# Side-chain replacements in a minibinder against a bacterial YchJ-like protein

Target, a bacterial YchJ-like middle NTF2-like domain-containing protein (possibly one domain of it): MDKFAKCPCDSKLLYQKCCKQYHEGALPARAEALMRSRYCAYALGLSEYIMATTHPEHPEFTADRPRWQKEIENFVKHTRFDRLKVLHSEDGQDTSTVKFTAYLRQADQDASFTETSTFEKVNGKWLYKSGVIKSDPVESA

Starting minibinder, 92 residues: SEMRRRVREYVEELKRFVRRHERELRKYGLEPEVDEGLGGHPDRLAFLLLRVARYVRNKEIRRFLKKIAKKLLREVADENPEIRRFLEDLER

Predicted starting complex, target first:
Amino acid sequence: MDKFAKCPCDSKLLYQKCCKQYHEGALPARAEALMRSRYCAYALGLSEYIMATTHPEHPEFTADRPRWQKEIENFVKHTRFDRLKVLHSEDGQDTSTVKFTAYLRQADQDASFTETSTFEKVNGKWLYKSGVIKSDPVESA
Amino acid sequence: SEMRRRVREYVEELKRFVRRHERELRKYGLEPEVDEGLGGHPDRLAFLLLRVARYVRNKEIRRFLKKIAKKLLREVADENPEIRRFLEDLER
């Protein structure tokens, strides 16, 4: 990443002053910061960060790391990450939620969605545990 | 057209499946009534199904959603090179 590039998490900060610290090992203090850093990691193809910050109870979690990494890489290869809008964050002591809209395109088609994500703090580290998504139905002509 | 007929068949198969698993799939925004609006957009429906499959723990449901998504994408892949390339990677 160019050190003068804006962070893909849409915080309006440079990457160097935003998500880079988390990708290099700093622990996000809030679930929203984790969520932004994961969106950024997807945009940059940082598969190890995605796997390392995923809760063991998440449906995608698997010990087959090479296959999991390949699935992440294929997703990133075919996705354009345009914007991120955080709609709501609710911080709890050990469980937090973040509602956001990810503006994506896949194969030049709109793939945007809104998710309410649940995060759990495990041994001082926030992990992405689960999500509930809503895609607005496209009214057919 | 024959493509539209096949897409309608896949959408009806999906709707029956979603009704069988409504409780589990409703929390991911996949309901039978909503799917009818997406039937005119097989590419968008396919990407929604692939998205939902990433959140669902039940392996049978994940396999079914991926199967229908691939069928839908095959119907439009000849007209969209990006979808063709995506489908090729998905099927490897």
């Amino acid at each position: 990443m160019d050190k003068f590039a804006k962070c893909p998490c849409d915080s309006k900060l440079l990457y160097q002053k935003c998500c880079k610290q988390y990708h290099e090992g700093a622990l996000p203090a809030r679930a929203e910061a984790l969520m932004r850093s994961r969106y950024c990691a997807y945009a940059l193809g940082l598969s190890e960060y995605i796997m390392a910050t995923t809760h063991p109870e998440h449906p995608e979690f698997t010990a087959d790391r090479p296959r999991w990494q390949k699935e992440i890489e294929n997703f990133v290869k075919h996705t354009r990450f345009d914007r991120l809008k955080v709609l709501h964050s609710e911080d709890g002591q050990d469980t937090s939620t973040v509602k956001f809209t990810a503006y994506l395109r896949q194969a030049d088609q709109d793939a945007s969605f809104t998710e309410t994500s649940t995060f759990e703090k495990v041994n001082g580290k926030w992990l992405y545990k689960s999500g509930v998504i809503k895609s607005d139905p496209v009214e057919s002509a | 057209s024959e493509m539209r007929r096949r897409v309608r068949e896949y959408v009806e198969e999906l709707k029956r499946f979603v009704r069988r698993h409504e409780r589990e799939l409703r929390k991911y925004g996949l309901e039978p009534e909503v799917d009818e609006g997406l039937g005119g957009h097989p590419d968008r429906l396919a990407f929604l199904l692939l998205r939902v499959a990433r959140y669902v723990r039940n392996k049978e449901i994940r396999r079914f959603l991926k199967k229908i998504a691939k069928k839908l994408l095959r119907e439009v892949a000849d007209e969209n090179p990006e979808i063709r390339r995506f489908l090729e990677d998905l099927e490897r």

The site spans the target's helical residues Y42, F75, K77 and H78, strand residues F113, E115, G131 and I133, and loops around P59 and A107. Binder helix 2 presents D43, F47, R51, R54 and Y55, while helix 4 presents E82, I83, F86 and D89.

All structures and binding effects here are computed, not measured. Each candidate is built from and compared with the parent sequence, the best design so far.

## Candidate 1: F47->A and F86->W

The F47->A, F86->W variant is predicted to bind about as strongly as the parent sequence, which is retained. Binder F47 lies against target Q106, A107 and Q109, whereas alanine only grazes that loop. W86 keeps the contact with target H78 and also reaches Q106 and A107. The larger ring may compensate for the missing one, although binder D43 and E82 lose their hydrogen bonds to the loop.

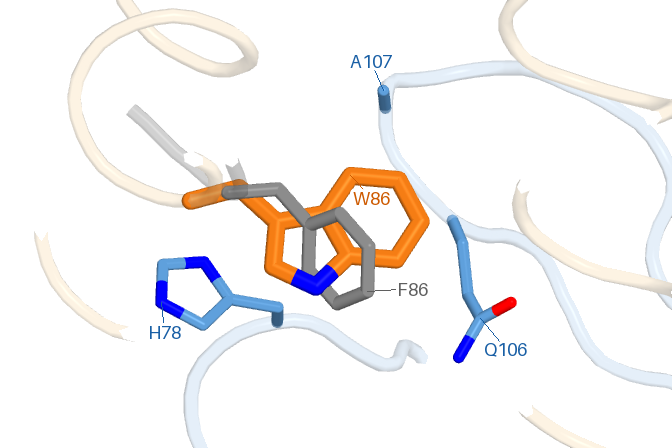
F86->W near target H78, Q106 and A107, with the old side chain gray, the new one orange and target residues blue. In every panel, a dashed line is a polar contact in that particular model; the text goes by what most predictions agree on, which may be fewer bonds.

## Candidate 2: L38->Y and I83->A

If you make L38->Y and I83->A, predicted binding goes down, so neither is kept. Binder loop position 38 has no lasting target contact with either side chain. I83 rests on target A107, which the shorter alanine hardly reaches. That lost nonpolar contact may matter, even though binder K27 gains a backbone hydrogen bond to target I133.

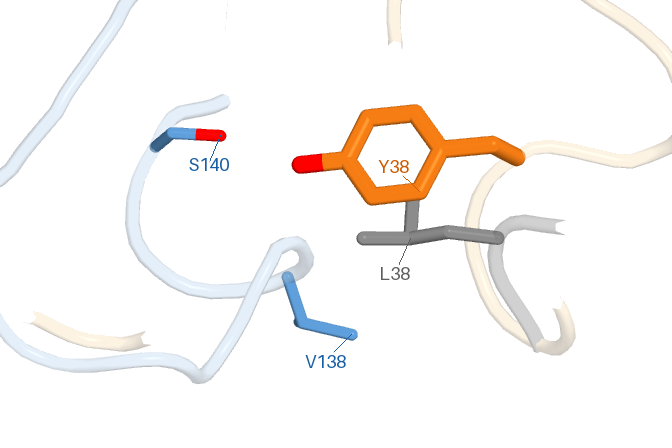
L38->Y, shown with target V138 and S140.

## Candidate 3: L38->G and D89->E

The L38->G, D89->E form is expected to grip the target less tightly and is dropped. Binder D89 forms a salt bridge with target K77 and hydrogen-bonds to H78. Glutamate, one carbon longer, keeps the bridge but loses H78, and binder E82 loses its bond to the target D108 backbone. G38 stays off the interface but could loosen its loop.

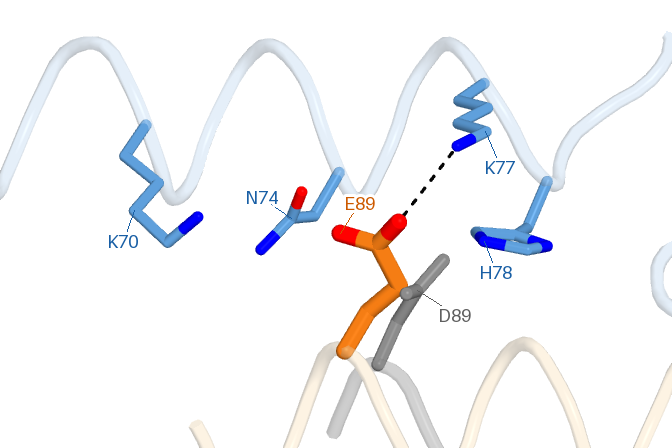
D89->E beside target K70, N74, K77 and H78.

## Candidate 4: V34->Y and Y55->K

With V34->Y and Y55->K, modelled binding suffers, and the parent sequence stays. Binder Y55 hydrogen-bonds to target E115 and covers G131 and I133. Lysine makes a salt bridge with E115 and a hydrogen bond to target Y128, but gives up the packing, perhaps a poor trade on a partly nonpolar surface. Binder position 34 makes no regular target contact before or after.

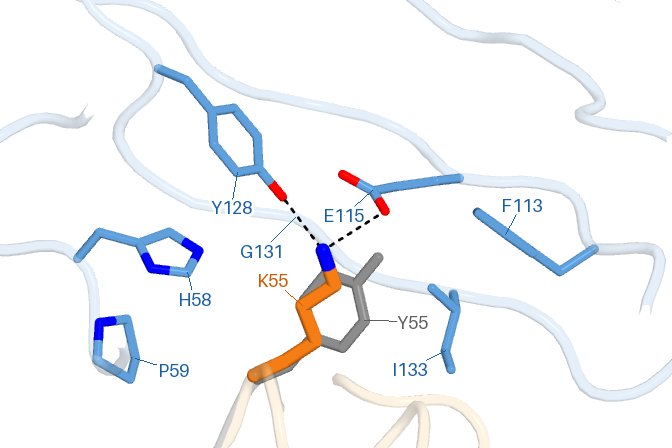
Y55->K among target residues including E115, Y128, G131 and I133.

## Candidate 5: V34->W and F86->N

The V34->W, F86->N variant seems, by prediction, to bind far less strongly than the parent sequence and is discarded. It has no reliable placement on the target, so new contacts cannot be read. Asparagine removes the binder ring that lay on target H78, and tryptophan may crowd the binder's own loop. Either could be responsible.

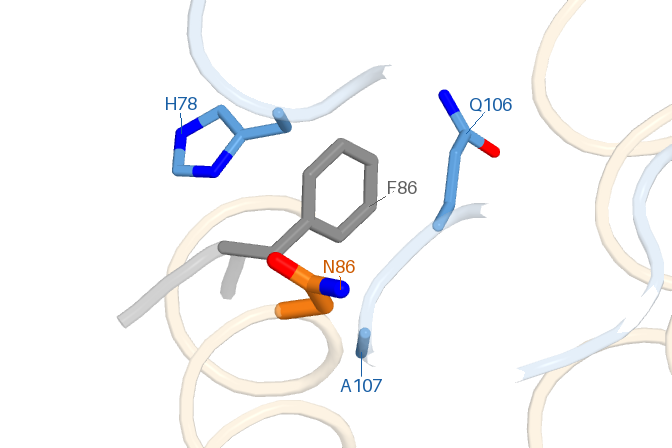
F86->N with target H78, Q106 and A107.

## Candidate 6: R54->Y and D89->Y

Make R54->Y and D89->Y, and computed binding falls sharply, ruling the pair out. In the parent sequence, binder R54 pairs with target E60, hydrogen-bonds to Y42 and leans on F75, while binder D89 pairs with target K77. Neutral tyrosines can form neither salt bridge, a plausible reason why the modelled complex is now uncertain.

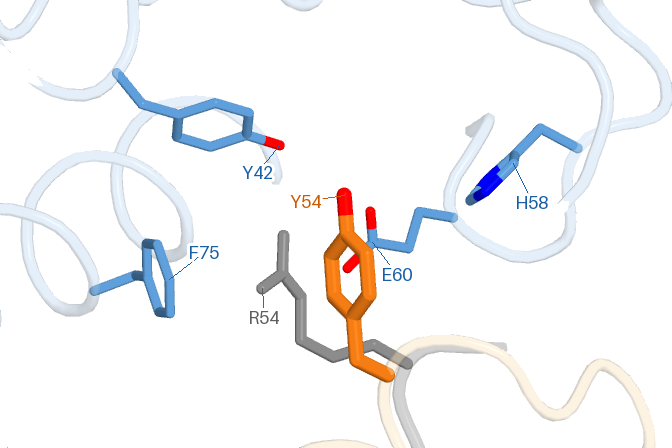
R54->Y, laid onto the earlier design's pose, with target Y42, H58, E60 and F75.

## Candidate 7: V56->S and D89->E

The V56->S, D89->E form is predicted to hold the target far less tightly and is set aside. Binder position 56 only brushes target P59 either way, and E89 still meets target K77 and H78, without the hydrogen bond. Elsewhere, binder D43, R54 and E82 lose hydrogen bonds, while Y28 and L48 gain contacts at target I133 and S135. The drop exceeds that of candidate 3, which shares D89->E, so valine may help hold the binder in shape.

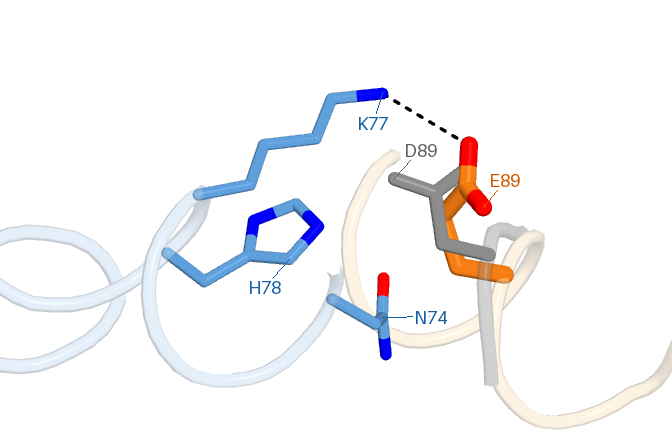
D89->E next to target N74, K77 and H78.

## Candidate 8: R51->K and D89->E

As for R51->K with D89->E, predicted binding weakens, and both are left behind. Binder K51 lies against target F113 and I133, as arginine does. E89 pairs with target K77 but again lacks the H78 hydrogen bond. Both replacements preserve charge, which suggests that side-chain length or shape also counts.

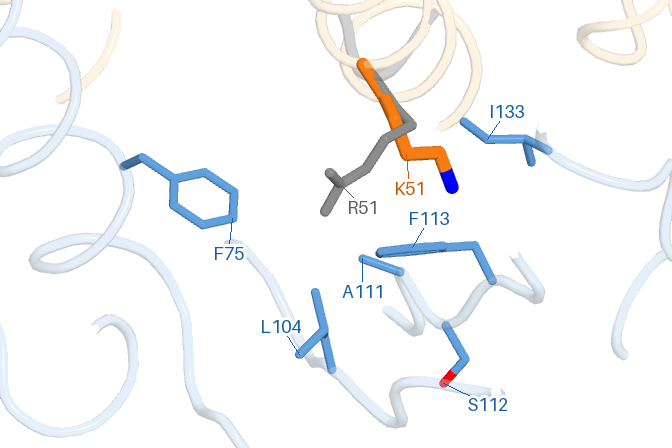
R51->K among target residues including F75, F113 and I133.

## Candidate 9: F86->M and D89->S

In the model, the F86->M, D89->S variant binds less strongly than the parent sequence, which stands. Binder M86 still touches target H78. S89 contacts target N74 instead of K77 and H78, and binder D43 and E82 lose hydrogen bonds. The missing negative charge is a reasonable suspect, though methionine may also be an imperfect substitute for a ring.

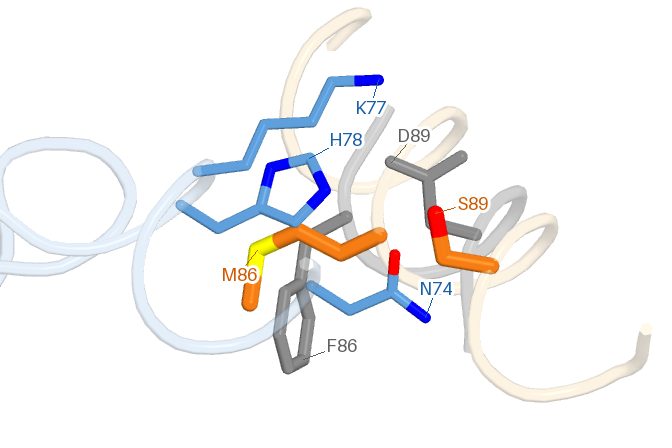
D89->S and F86->M with target N74, K77 and H78.

## Candidate 10: F47->H and V56->A

If you make F47->H and V56->A, expected binding drops steeply, and neither goes forward. No trustworthy arrangement of the complex emerges. Histidine puts a polar ring where binder F47 meets target Q106, A107 and Q109. However, candidate 1 tolerates losing F47, with W86 present, so suspicion also falls on the loss of binder V56.

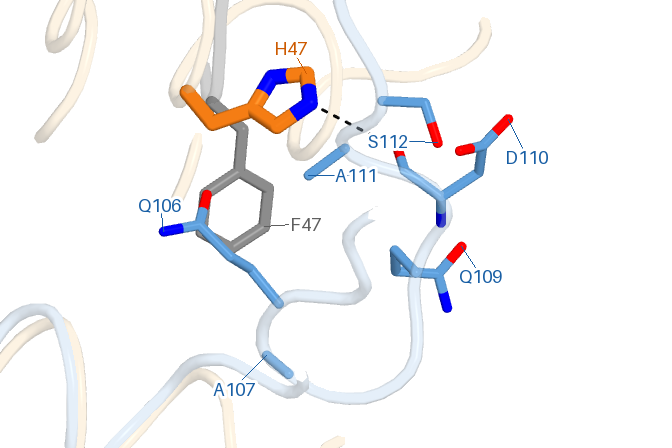
F47->H beside the target loop containing Q106, A107 and Q109.

## Candidate 11: L38->F and R57->E

The L38->F, R57->E form is modelled as gripping about as tightly, leaving the parent sequence in place. Binder R57 hydrogen-bonds to the backbone of target E57 and rests on P59. Glutamate loses the bond and only skims P59, while binder F38 makes no persistent target contact. The arginine's interactions appear dispensable, unless F38 compensates indirectly.

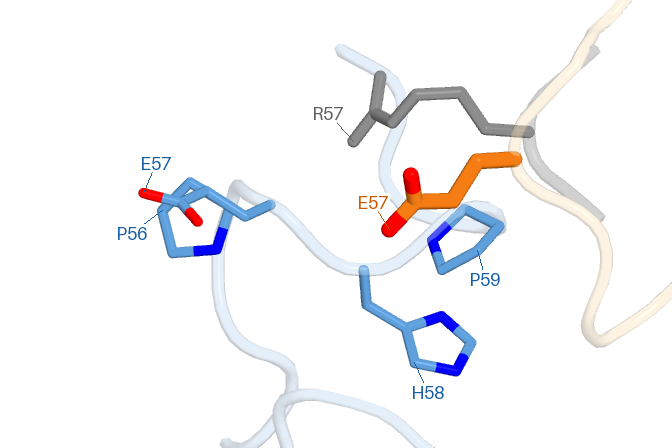
Binder R57->E with target P56, E57, H58 and P59.

## Candidate 12: E36->H and Y55->R

With E36->H and Y55->R, computed binding suffers badly, and the pair is rejected. The binder's position on the target becomes doubtful. Binder E36 has no stable target contact to lose, whereas Y55 covers target G131 and I133. As with lysine, a positive charge may suit this patch poorly despite nearby target E115, but an indirect effect of H36 remains possible.

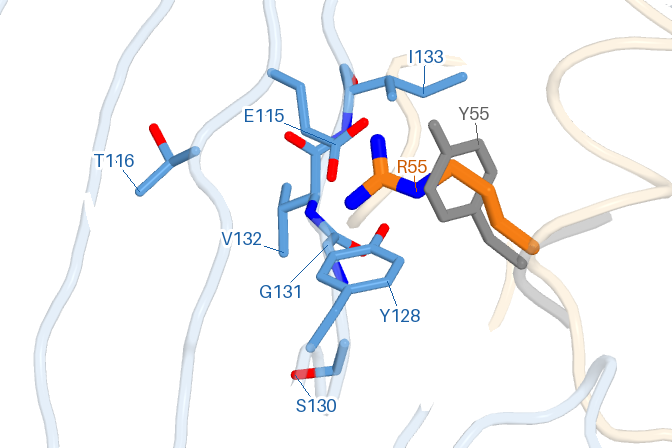
Y55->R, laid onto the earlier design's pose, with target residues including E115, G131 and I133.

## Candidate 13: V34->I and R92->Q

The V34->I, R92->Q variant is predicted to bind more strongly and becomes the parent sequence. Binder I34 stays off the interface, and Q92, at the chain's end, just brushes target K70. These contacts explain little. Removing a positive charge near that lysine may help, or isoleucine may fill the binder's loop better than valine without an aromatic ring's bulk.

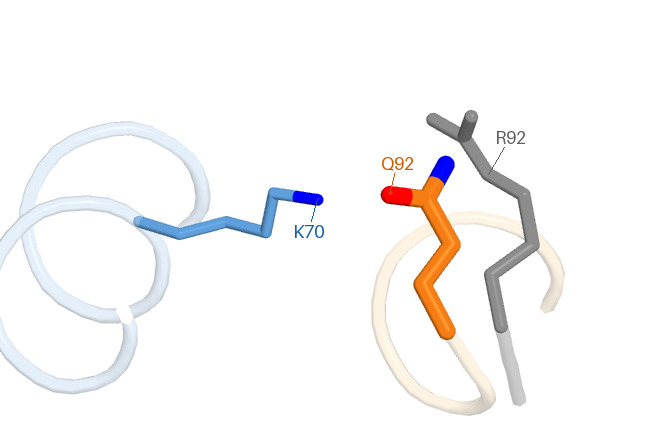
R92->Q near target K70.

## Candidate 14: Y55->L and R57->I

Make Y55->L and R57->I, and predicted binding stays roughly put, so the parent sequence is unchanged. Binder L55 loses the hydrogen bond to target E115 but still covers G131 and I133. Binder I57 gives up the bond to the target E57 backbone, and D43 loses its bond to target Q109. Alongside the lysine and arginine variants, this suggests that nonpolar coverage is the main job of position 55.

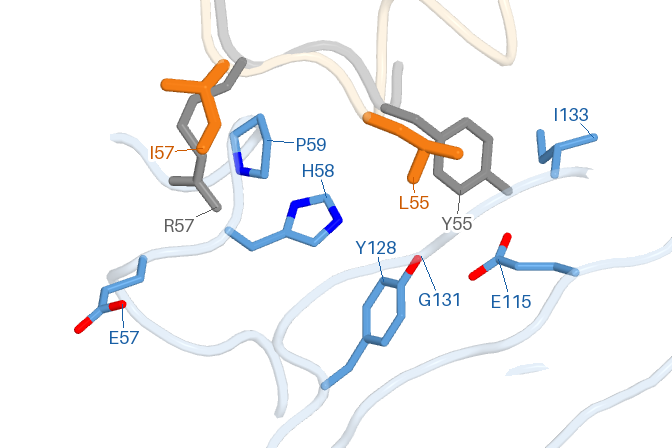
Y55->L and R57->I with target residues including P59, E115, G131 and I133.

## Candidate 15: D43->E and R44->A

The D43->E, R44->A form is expected to grip more tightly, and both replacements are carried forward. Binder E43 lies against target Q109 instead of hydrogen-bonding to it, and A44 sits against Q109 where arginine scarcely reached it. Binder H41 now touches and hydrogen-bonds to Q109, while K27 gains a backbone bond to target I133. Trimming the arginine may let Q109 settle closer, but neither replacement is tested alone.

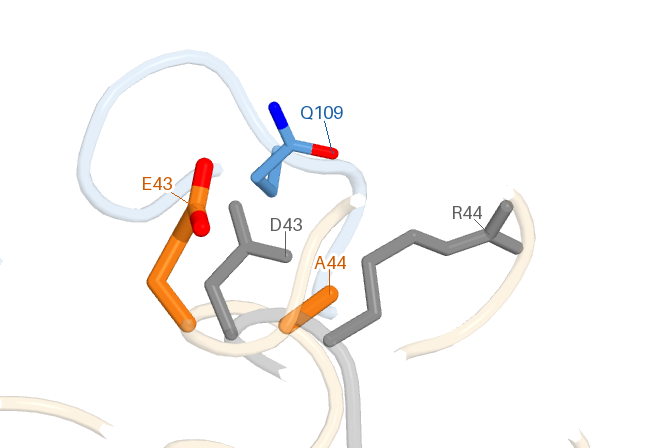
D43->E and R44->A around target Q109.

## Candidate 16: K27->N and I83->V

On K27->N with I83->V, modelled binding improves, giving a new parent sequence. Binder N27, in helix 1, keeps lysine's contact with target V132 and its backbone bond to I133. V83 touches target A107 more lightly than isoleucine, and binder D89 loses a backbone hydrogen bond to target N74. The contacts do not explain the gain.

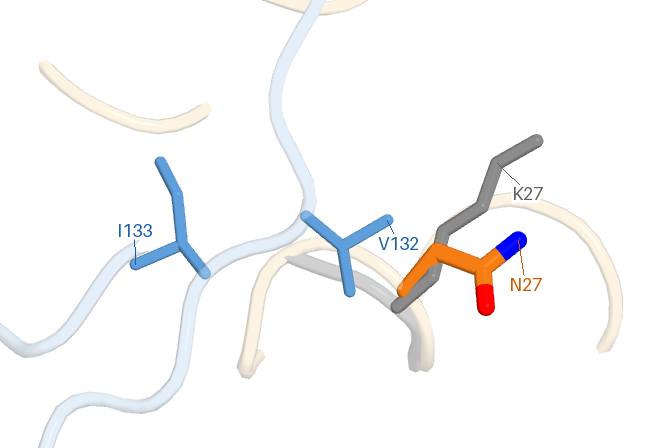
K27->N with target V132 and I133.

## Candidate 17: N27->K and R62->K

The N27->K, R62->K variant appears, in prediction, to bind about as strongly as the parent sequence and is not adopted. Restored binder K27 keeps the backbone bond to target I133 but lacks the V132 contact. Binder K62, in helix 3, loses a faint touch on target P59, and binder K66 comes near the like-charged target R67. The tie hints that position 27 works mainly through its backbone.

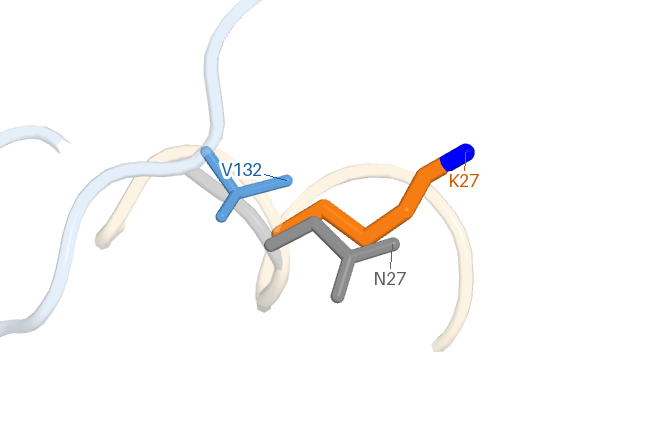
N27->K beside target V132.

## Candidate 18: V56->R and D89->H

If you make V56->R and D89->H, computed binding goes far down, and the parent sequence is kept. The complex cannot be modelled with confidence. Histidine lacks the negative charge with which binder D89 meets target K77, and arginine puts a long, charged chain in place of compact binder V56. Both positions also figure in earlier losses, so either may contribute.

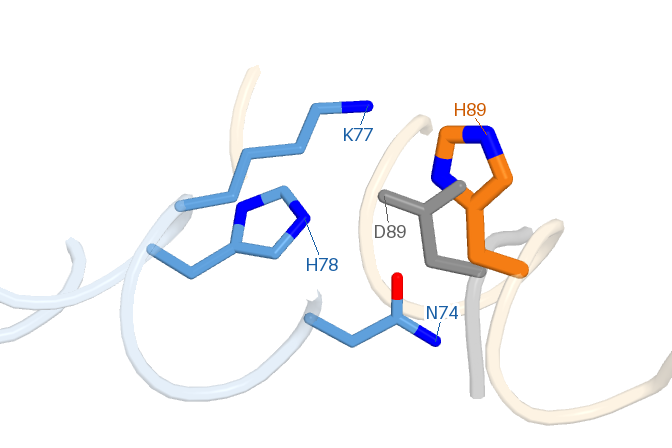
D89->H, laid onto the earlier design's pose, with target N74, K77 and H78.

## The best design

Candidate 16 is best overall, carrying K27->N, V34->I, D43->E, R44->A, I83->V and R92->Q. It is predicted to bind far better than the starting design, with a confidently modelled interface.

Final sequence: SEMRRRVREYVEELKRFVRRHERELRNYGLEPEIDEGLGGHPEALAFLLLRVARYVRNKEIRRFLKKIAKKLLREVADENPEVRRFLEDLEQ

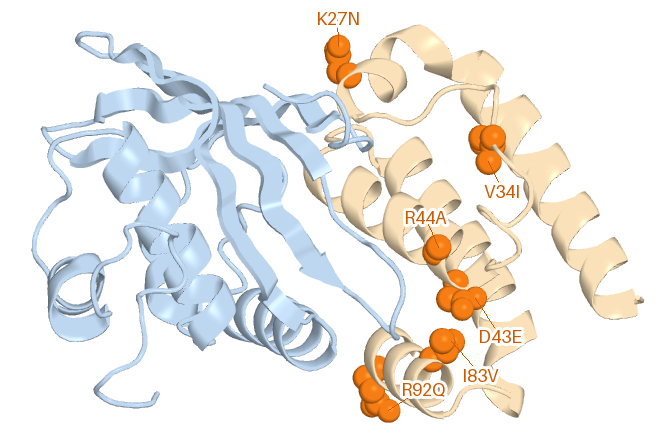
The whole final complex, with the target pale blue, the binder pale orange and side chains that differ from the start as orange spheres.

## What this target wants from a binder

Replacements come in pairs here, so preferences at single positions are inferences. The predictions favor keeping binder R54 opposite target E60 and a short acid, D89, bridging target K77 and H78. They favor tyrosine or leucine at binder position 55 over target I133, with R51 against target F113, and an aromatic at 86 against target H78.

Target Q106 and A107 are covered by binder F47, though W86 may stand in. Target Q109 appears to suit binder H41, E43 and a small A44, while binder positions 27 and 29 supply backbone hydrogen bonds to target I133. Binder position 57 seems permissive.

The predictions argue against a positive charge at binder 55, an aromatic at 34, and any of the tested replacements of D89. They also favor keeping V56: it hardly meets the target, yet every candidate that replaces it fares far worse.